Biochemist: The target is succinate dehydrogenase assembly factor 2 from Moraxella: MSKEPTLHQRRIIYQARRGLKELDYYIDPYVKEHYLLADDDEQSAFERLLGYEDPDLLLFFLGQDSPDDEKVAHLIQKIKTLKYA

The starting antibody Fv, numbered sequentially along each chain, is: VH: EVQLVESGGGLVQPGGSLRLSCAASGFTGSSRGSHWVRQAPGKGLEWVASINTAVPRISYADSVKGRFTISADTSKNTAYLQMNSLRAEDTAVYYCARKESTDGDPGDIYYWGQGTLVTVSS VL: DIQMTQSPSSLSASVGDRVTITCRASQSIYDFLAWYQQKPGKAPKLLIYSATNLASGVPSRFSGSRSGTDFTLTISSLQPEDFATYYCQQRLSTRFTFGQGTKVEIK

This is the structural model for those sequences.
Amino acid sequence: MSKEPTLHQRRIIYQARRGLKELDYYIDPYVKEHYLLADDDEQSAFERLLGYEDPDLLLFFLGQDSPDDEKVAHLIQKIKTLKYA
Amino acid sequence: EVQLVESGGGLVQPGGSLRLSCAASGFTGSSRGSHWVRQAPGKGLEWVASINTAVPRISYADSVKGRFTISADTSKNTAYLQMNSLRAEDTAVYYCARKESTDGDPGDIYYWGQGTLVTVSS
Amino acid sequence: DIQMTQSPSSLSASVGDRVTITCRASQSIYDFLAWYQQKPGKAPKLLIYSATNLASGVPSRFSGSRSGTDFTLTISSLQPEDFATYYCQQRLSTRFTFGQGTKVEIK
Repeated sequence: MSKEPTLHQRRIIYQARRGLKELDYYIDPYVKEHYLLADDDEQSAFERLLGYEDPDLLLFFLGQDSPDDEKVAHLIQKIKTLKYA
Repeated sequence: EVQLVESGGGLVQPGGSLRLSCAASGFTGSSRGSHWVRQAPGKGLEWVASINTAVPRISYADSVKGRFTISADTSKNTAYLQMNSLRAEDTAVYYCARKESTDGDPGDIYYWGQGTLVTVSS
Repeated sequence: DIQMTQSPSSLSASVGDRVTITCRASQSIYDFLAWYQQKPGKAPKLLIYSATNLASGVPSRFSGSRSGTDFTLTISSLQPEDFATYYCQQRLSTRFTFGQGTKVEIK
């Protein structure tokens, strides 16, 4: 179900484009198909996820490092599942 | 216009302390990290420390861990490097670097300051 | 830590020459590599980010490429203002590491 994004959500979608193939490969499907449909708690976790620098994010997706934030860590696993489905 | 200005360098004796500042201006506020990189005279570049104030993460090079502390004051748009127990091998020009977030171009672009010289000598 | 092995340490070339500088990473770093130019008394200047992308304001004679863990900076036609030291930097790990540098001298 597609939702009309708020101004804040449009800014987040805009910031989610990292411009690095390895990161956009993981993040773009989530933004396109899942972010606006997620509950408030998950959307907030995604916004915090985008606060990490690109090297950190890639290592999280590769399983070589973990964020301290459990909800971001869970979201990383969800996004990886979308990629391998 | 994006600008970074380092300050606080000088001459100090071994075992002494200095605090470096990196004042940023012209950044649009989405910066995720600030970094310190040093260059000893006639030598290459060596990363020293990093801080991300958006999702608090701090990291240090092994050569400075336990002696240096990186911090930031977001209200002043300034990062700091507190250097304690200084050694002769800490003599270097210290640069700060910071990523600028731009509209529609989330590329990995970092801006550097001019550097500030720290000399550790008896 | 990820080691960056840069070669050569120095080179001497004529104006108009094609110059190639290489870095090898000790492990995969994907495209998380930057190239910098540094002139005496100045801060490093970004030339290439994400292994292949030319930074704004950088002349088109500069290019970057990747093959596995081998990265190359190419200057297609060396100019007098290209006298400088060049560094690669890996950006995969937040514990950043640099190549030792390549000093380029104009004959």

Structural biologist: All the structures and binding effects here come from calculation, not measurement.

Biochemist: The first step combines heavy Asn52Ser with light Phe32Asn and Arg91Lys. What happens?

Structural biologist: Predicted binding is weaker, with no reliable pose. In the starting design, which stays the baseline, heavy Asn52 in CDR-H2 hydrogen-bonds to the backbone of target Gly51, and light Phe32 in CDR-L1 rests against target Leu20 and Leu58. Shorter, polar replacements may preserve neither contact. Light Arg91 only grazes target Pro55.

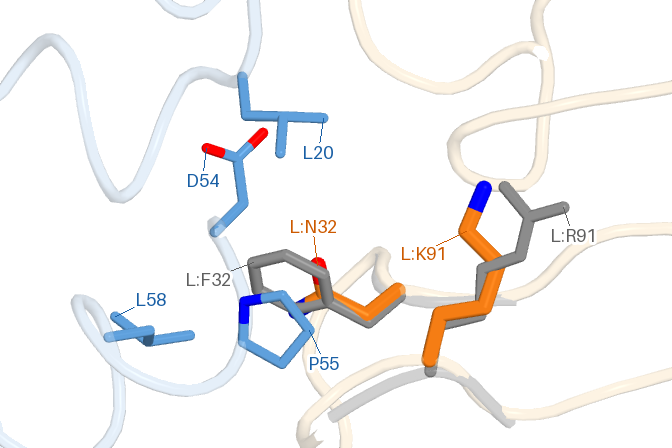
Light Phe32Asn and Arg91Lys are overlaid on the earlier pose near target Leu20, Pro55 and Leu58, with old side chains gray, new ones orange and target residues blue. These views use one predicted model apiece and draw its polar contacts as dashes; the description keeps to bonds found in a majority of the models.

Biochemist: What about heavy Asp103Arg and Asp105Asn with light Thr52Ser?

Structural biologist: Predicted binding is essentially unchanged, so the baseline stays. In CDR-H3, heavy Arg103 lies against target Tyr14 and hydrogen-bonds to it, much as the aspartate does through its backbone. Heavy Asn105 comes just within reach of target Arg18 and Gly19, and light position 52 has no lasting contact either way.

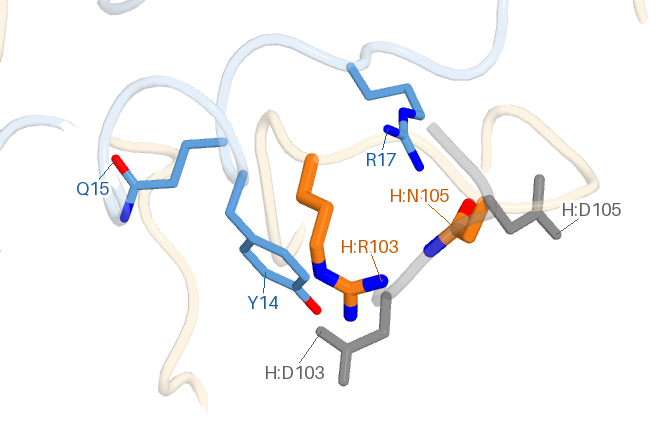
Heavy Asp103Arg and Asp105Asn appear near target Tyr14, Gln15 and Arg17, with the old binder overlaid on the new pose.

Biochemist: And heavy Gly33Ser and Asp103Arg with light Arg91Lys?

Structural biologist: This comes out ahead in the prediction, and all three edits enter the baseline. Heavy Gly33 in CDR-H1 offers target Glu53 only a backbone hydrogen bond, whereas serine both bonds to it and nestles against it. The pose shifts, and Glu53 trades its bond with heavy His35 for one with heavy Ser31 and a salt bridge with heavy Lys99. Heavy Arg103 now bonds to the backbone of target Arg17, while light Lys91 remains marginal. A better fit around Glu53 is a plausible cause, though no edit is isolated.

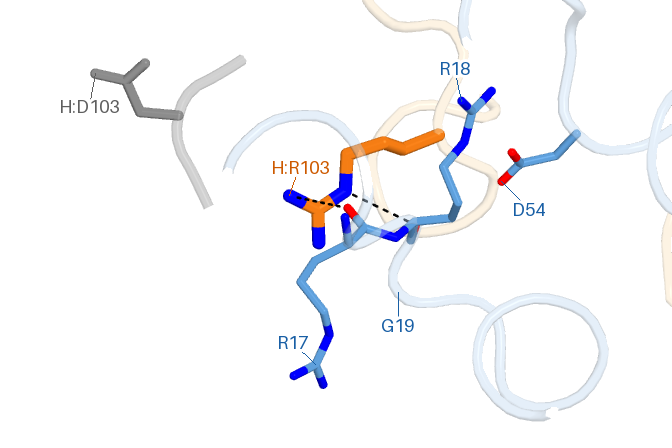
Heavy Asp103Arg is shown near target Arg17, Arg18 and Asp54, with the old binder overlaid on the new pose.

Biochemist: Next are heavy Asn52Ile, Arg57Asn and Arg103Asn.

Structural biologist: The calculation strongly disfavors them and cannot place the antibody with confidence. Isoleucine lacks the amide for bonding to target Gly51. In the baseline, heavy Arg57 in CDR-H2 pairs with target Asp65 and leans on target Phe60; asparagine has neither its charge nor its reach. Heavy Arg103's bond to target Arg17 may go too.

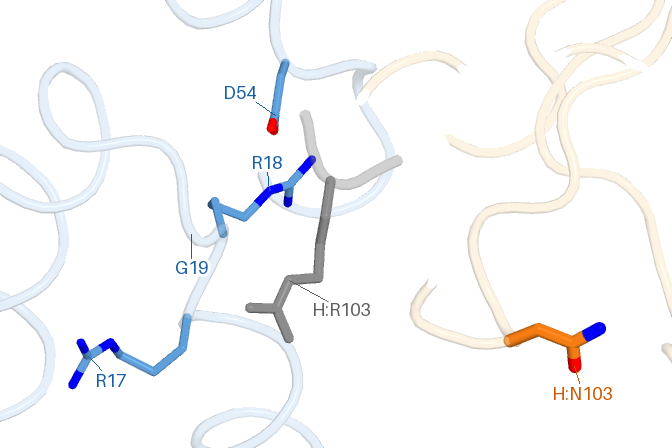
Heavy Arg103Asn is overlaid on the earlier pose near target Arg17, Arg18 and Asp54.

Biochemist: How do heavy Arg32Lys, Ser101Tyr and Asp105Asn fare?

Structural biologist: They come out behind in the prediction. Heavy Tyr101 gains a bond to the backbone of target Arg17, heavy Lys32 makes no steady contact, and heavy position 105 stays peripheral. The pose moves, however, costing heavy Ser31's bond and heavy Ser33's packing at target Glu53, plus heavy Val55's contact with target Gly51. Those losses may outweigh the gains.

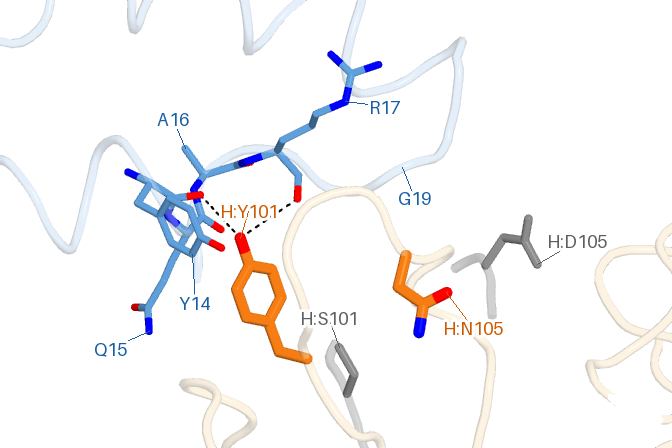
Heavy Ser101Tyr and Asp105Asn are shown near target Tyr14, Arg17 and Gly19.

Biochemist: What follows from heavy Ser33Asp and Val55Pro with light Lys91Glu?

Structural biologist: Predicted binding is much weaker, and no convincing pose emerges. Aspartate would put a negative charge beside target Glu53, where serine supplies a hydrogen bond. Proline could distort CDR-H2 where heavy Val55 covers target Gly51 and Tyr52. The light edit adds another acid near an already acidic surface.

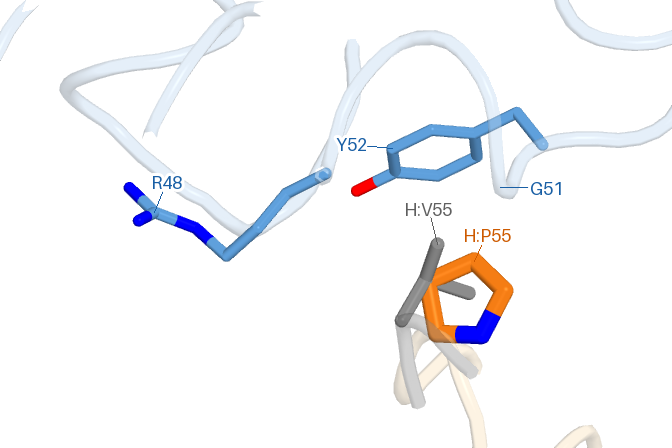
Heavy Val55Pro is shown near target Arg48, Gly51 and Tyr52.

Biochemist: Take heavy Arg32Gly, Ala54Trp and Pro56Arg.

Structural biologist: That set is computed to be very unfavorable. Heavy Trp54 touches target Gly51 just as alanine does, so its bulk adds no new partner. Heavy Gly32 and Arg56 lose only faint contacts. Elsewhere, heavy Ser31 and Ser33 loosen their hold on target Glu53, and heavy Arg57 leaves target Phe60 for Tyr52 and Asp56. Adding a glycine and removing a proline might loosen the loops, but the contacts don't settle it.

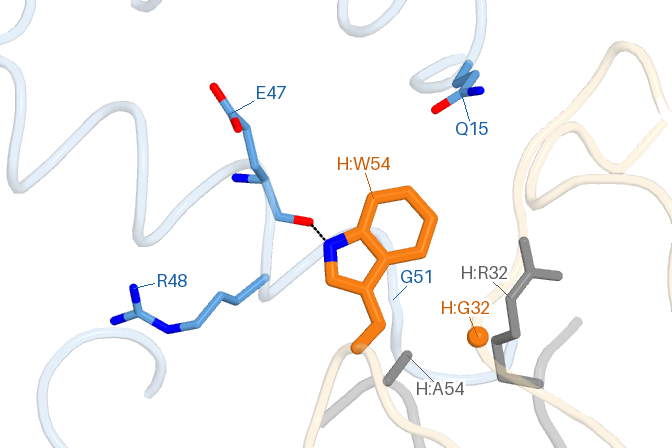
Heavy Ala54Trp and Arg32Gly are shown near target Glu47, Arg48 and Gly51.

Biochemist: Then come heavy Asp105Asn and Tyr110Lys with light Arg95Pro.

Structural biologist: Predicted binding is stronger, and all three join the baseline. None of the new residues steadily touches the target, so the effect is probably indirect, perhaps through the shape of CDR-H3 and CDR-L3. Heavy Arg57 adds a salt bridge to target Asp56, heavy Arg32 settles against target Gly51, and light Phe32 against target Leu20. Heavy Ser31's bond and heavy Ser33's packing at Glu53 disappear here too, so their loss alone cannot explain the earlier setbacks.

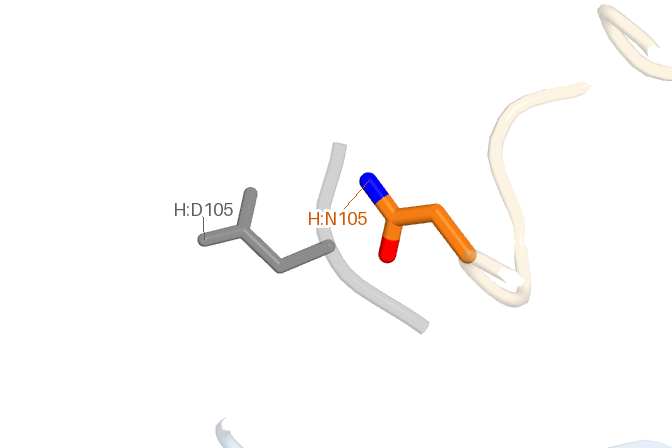
Heavy Asp105Asn is shown with the old binder overlaid on the new pose and no target residue near enough to draw.

Biochemist: What do heavy Val55Phe and Arg57His with light Phe32Met do?

Structural biologist: They fall far behind in the prediction, without a dependable pose. Histidine is short and mostly neutral, a poor substitute for an arginine bridging target Asp56 and Asp65. Flexible methionine may not match the light Phe32 ring against target Leu20, Asp54 and Pro55, and heavy position 55 becomes much bulkier beside target Gly51 and Tyr52.

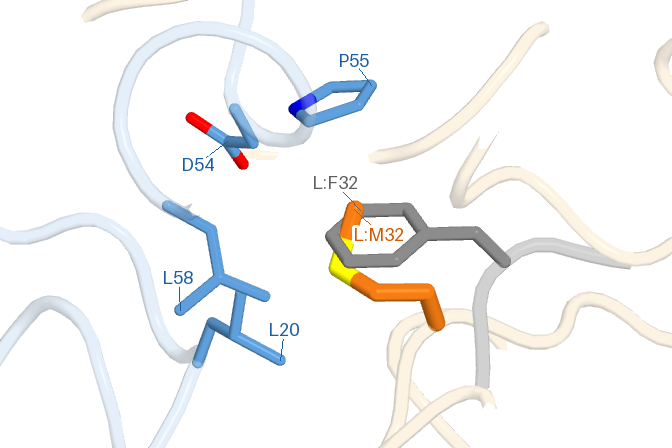
Light Phe32Met is shown near target Leu20, Asp54, Pro55 and Leu58.

Biochemist: And heavy Pro106Val with light Phe32Gly and Ser93Gly?

Structural biologist: The calculation disfavors this by a wide margin. Without the ring, light position 32 only brushes target Leu20, and light Gly93 gives up a faint contact with target Leu59. The pose shifts and heavy Val106 meets target Arg17, but that probably cannot repay the lost hydrophobic packing.

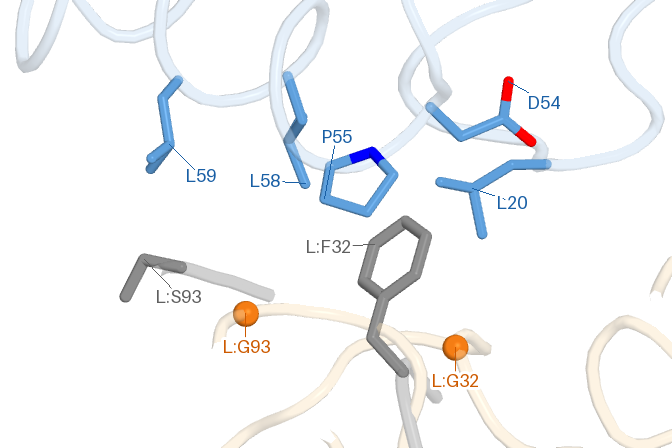
Light Phe32Gly and Ser93Gly are shown near target Leu20, Pro55 and Leu59.

Biochemist: Now heavy Arg57His and Pro106Leu with light Leu92Tyr.

Structural biologist: Predicted binding is far weaker, and the placement is uncertain. Histidine again removes the charge serving target Asp56 and Asp65. Light Leu92 in CDR-L3 makes a leucine-to-leucine contact with target Leu59, which a larger, more polar tyrosine may disturb. Heavy Pro106 hardly contacts the target but could shape its loop.

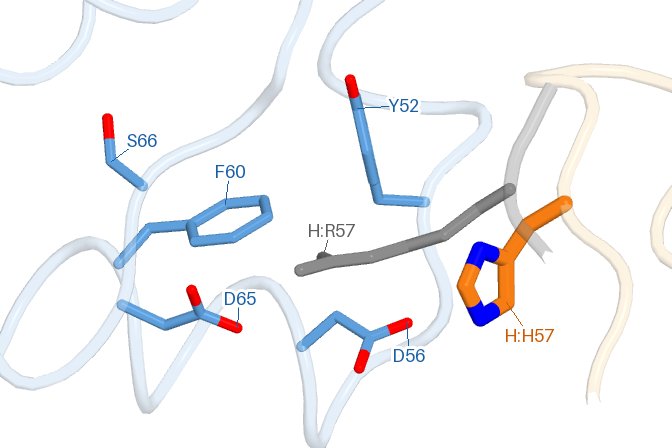
Heavy Arg57His is shown near target Asp56, Phe60 and Asp65.

Biochemist: How about heavy Arg57Tyr and Arg103Val with light Phe32Ser?

Structural biologist: These are computed to be highly unfavorable, again with no trustworthy pose. Tyrosine might lie against target Phe60 but cannot form salt bridges. Valine's side chain cannot hydrogen-bond to target Tyr14, heavy Arg103's partner in this baseline, and serine offers little to the hydrophobic patch under light Phe32.

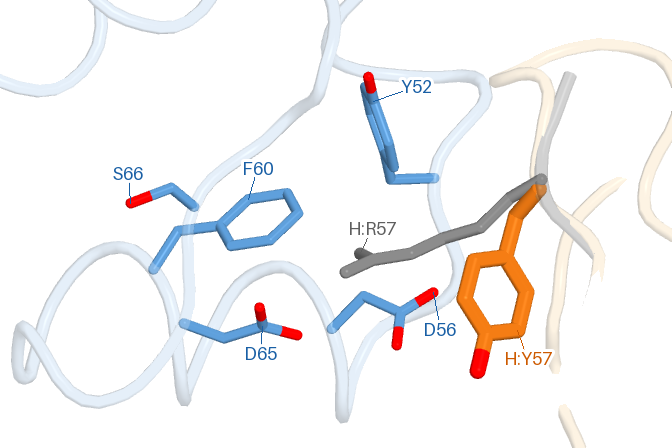
Heavy Arg57Tyr is overlaid on the earlier pose near target Asp56, Phe60 and Asp65.

Biochemist: What of heavy Asn52Asp and Val55Phe with light Phe32Leu?

Structural biologist: The trio comes out well behind in the prediction. Heavy Asp52 loses the bond to target Gly51 and sits near target Glu53 and Asp56, where repulsion is likely. In a shifted pose, heavy Phe55 reaches target Phe60 while heavy Arg57 loses it. Light Leu32 still meets target Leu20 and Pro55, but heavy Arg103's bond to target Tyr14 and light Leu92's contact with target Leu59 vanish.

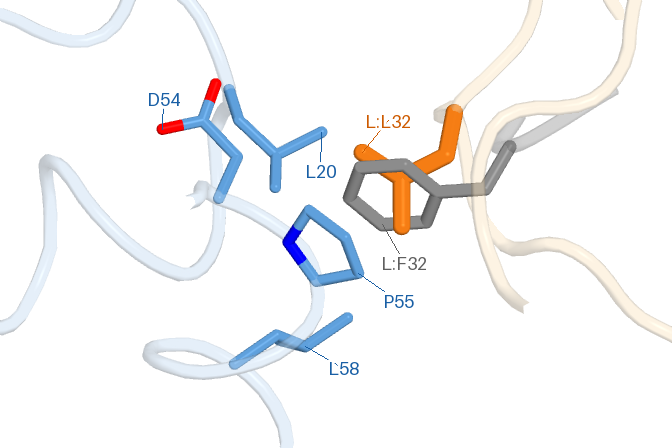
Light Phe32Leu is shown near target Leu20, Pro55 and Leu58.

Biochemist: Consider heavy Ser33Arg with light Tyr30Asn and Phe32Leu.

Structural biologist: Predicted binding is considerably weaker, even though heavy Arg33 forms a salt bridge with target Glu53 and bonds to the backbone of target Gly51. Light position 30 exchanges packing against target Leu58 and Leu62 for a hydrogen bond to target Glu22, and light Leu32 keeps only target Pro55. The new polar contacts seem not to make up for the two lost rings.

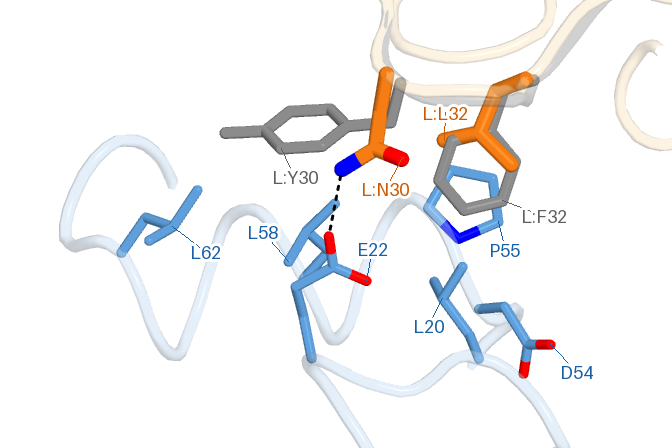
Light Phe32Leu and Tyr30Asn are shown near target Glu22, Pro55, Leu58 and Leu62.

Biochemist: And heavy Ser33Asp and Pro56Ser with light Leu92Trp?

Structural biologist: They are strongly disfavored by the calculation. Light Trp92 covers more, adding target Pro55 and Leu58 to Leu59. But heavy Asp33 loses the bond to target Glu53, as expected between two acids. Heavy Ser56 makes no steady contact, and its neighbor Arg57 lets go of target Phe60 and Asp65. These losses could mask any benefit from tryptophan.

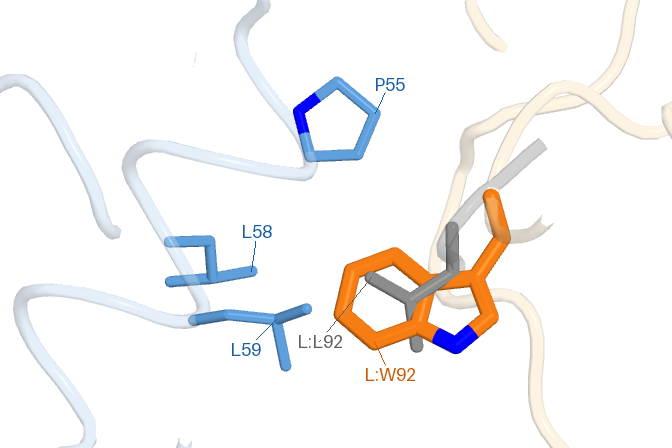
Light Leu92Trp is shown near target Pro55, Leu58 and Leu59.

Biochemist: Which design is best overall?

Structural biologist: The baseline from step eight, carrying heavy Gly33Ser, Asp103Arg, Asp105Asn and Tyr110Lys with light Arg91Lys and Arg95Pro. Its predicted binding is much stronger than the starting design's, with moderate confidence in the interface. Its sequence is: VH: EVQLVESGGGLVQPGGSLRLSCAASGFTGSSRSSHWVRQAPGKGLEWVASINTAVPRISYADSVKGRFTISADTSKNTAYLQMNSLRAEDTAVYYCARKESTRGNPGDIKYWGQGTLVTVSS VL: DIQMTQSPSSLSASVGDRVTITCRASQSIYDFLAWYQQKPGKAPKLLIYSATNLASGVPSRFSGSRSGTDFTLTISSLQPEDFATYYCQQKLSTPFTFGQGTKVEIK

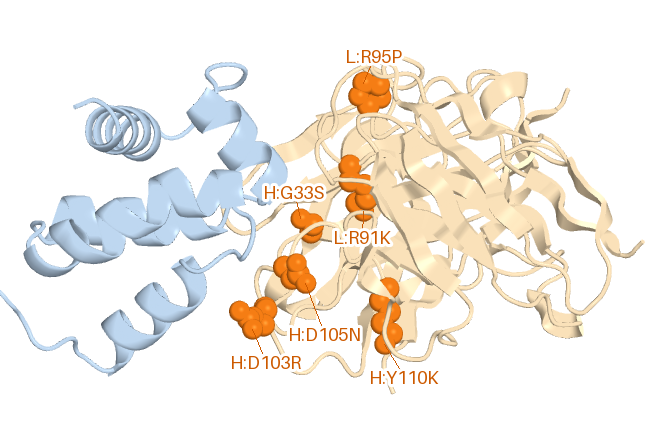
The whole final complex shows the target in pale blue and the binder in pale orange, with side chains that differ from the start as orange spheres.

Biochemist: So what does this target want from a binder?

Structural biologist: The predictions favor hydrogen-bond donors and positive charge against its acidic residues: heavy Ser33 and Lys99 at target Glu53, and the long, charged heavy Arg57 at target Asp56, Asp65 and Phe60. At target Gly51 they favor heavy Asn52's amide, with a compact heavy Val55 alongside. Heavy Arg103 meets target Tyr14, though aspartate does so too.

On the hydrophobic side, they favor aromatic rings at light 30 and 32, covering target Leu20, Pro55, Leu58 and Leu62, with light Leu92 against target Leu59.

They disfavor acids at heavy 33 or 52, replacing heavy Arg57, and giving up the light-chain rings, even when new contacts appear elsewhere. Because every step bundles three edits, these preferences are inferred from patterns rather than established residue by residue.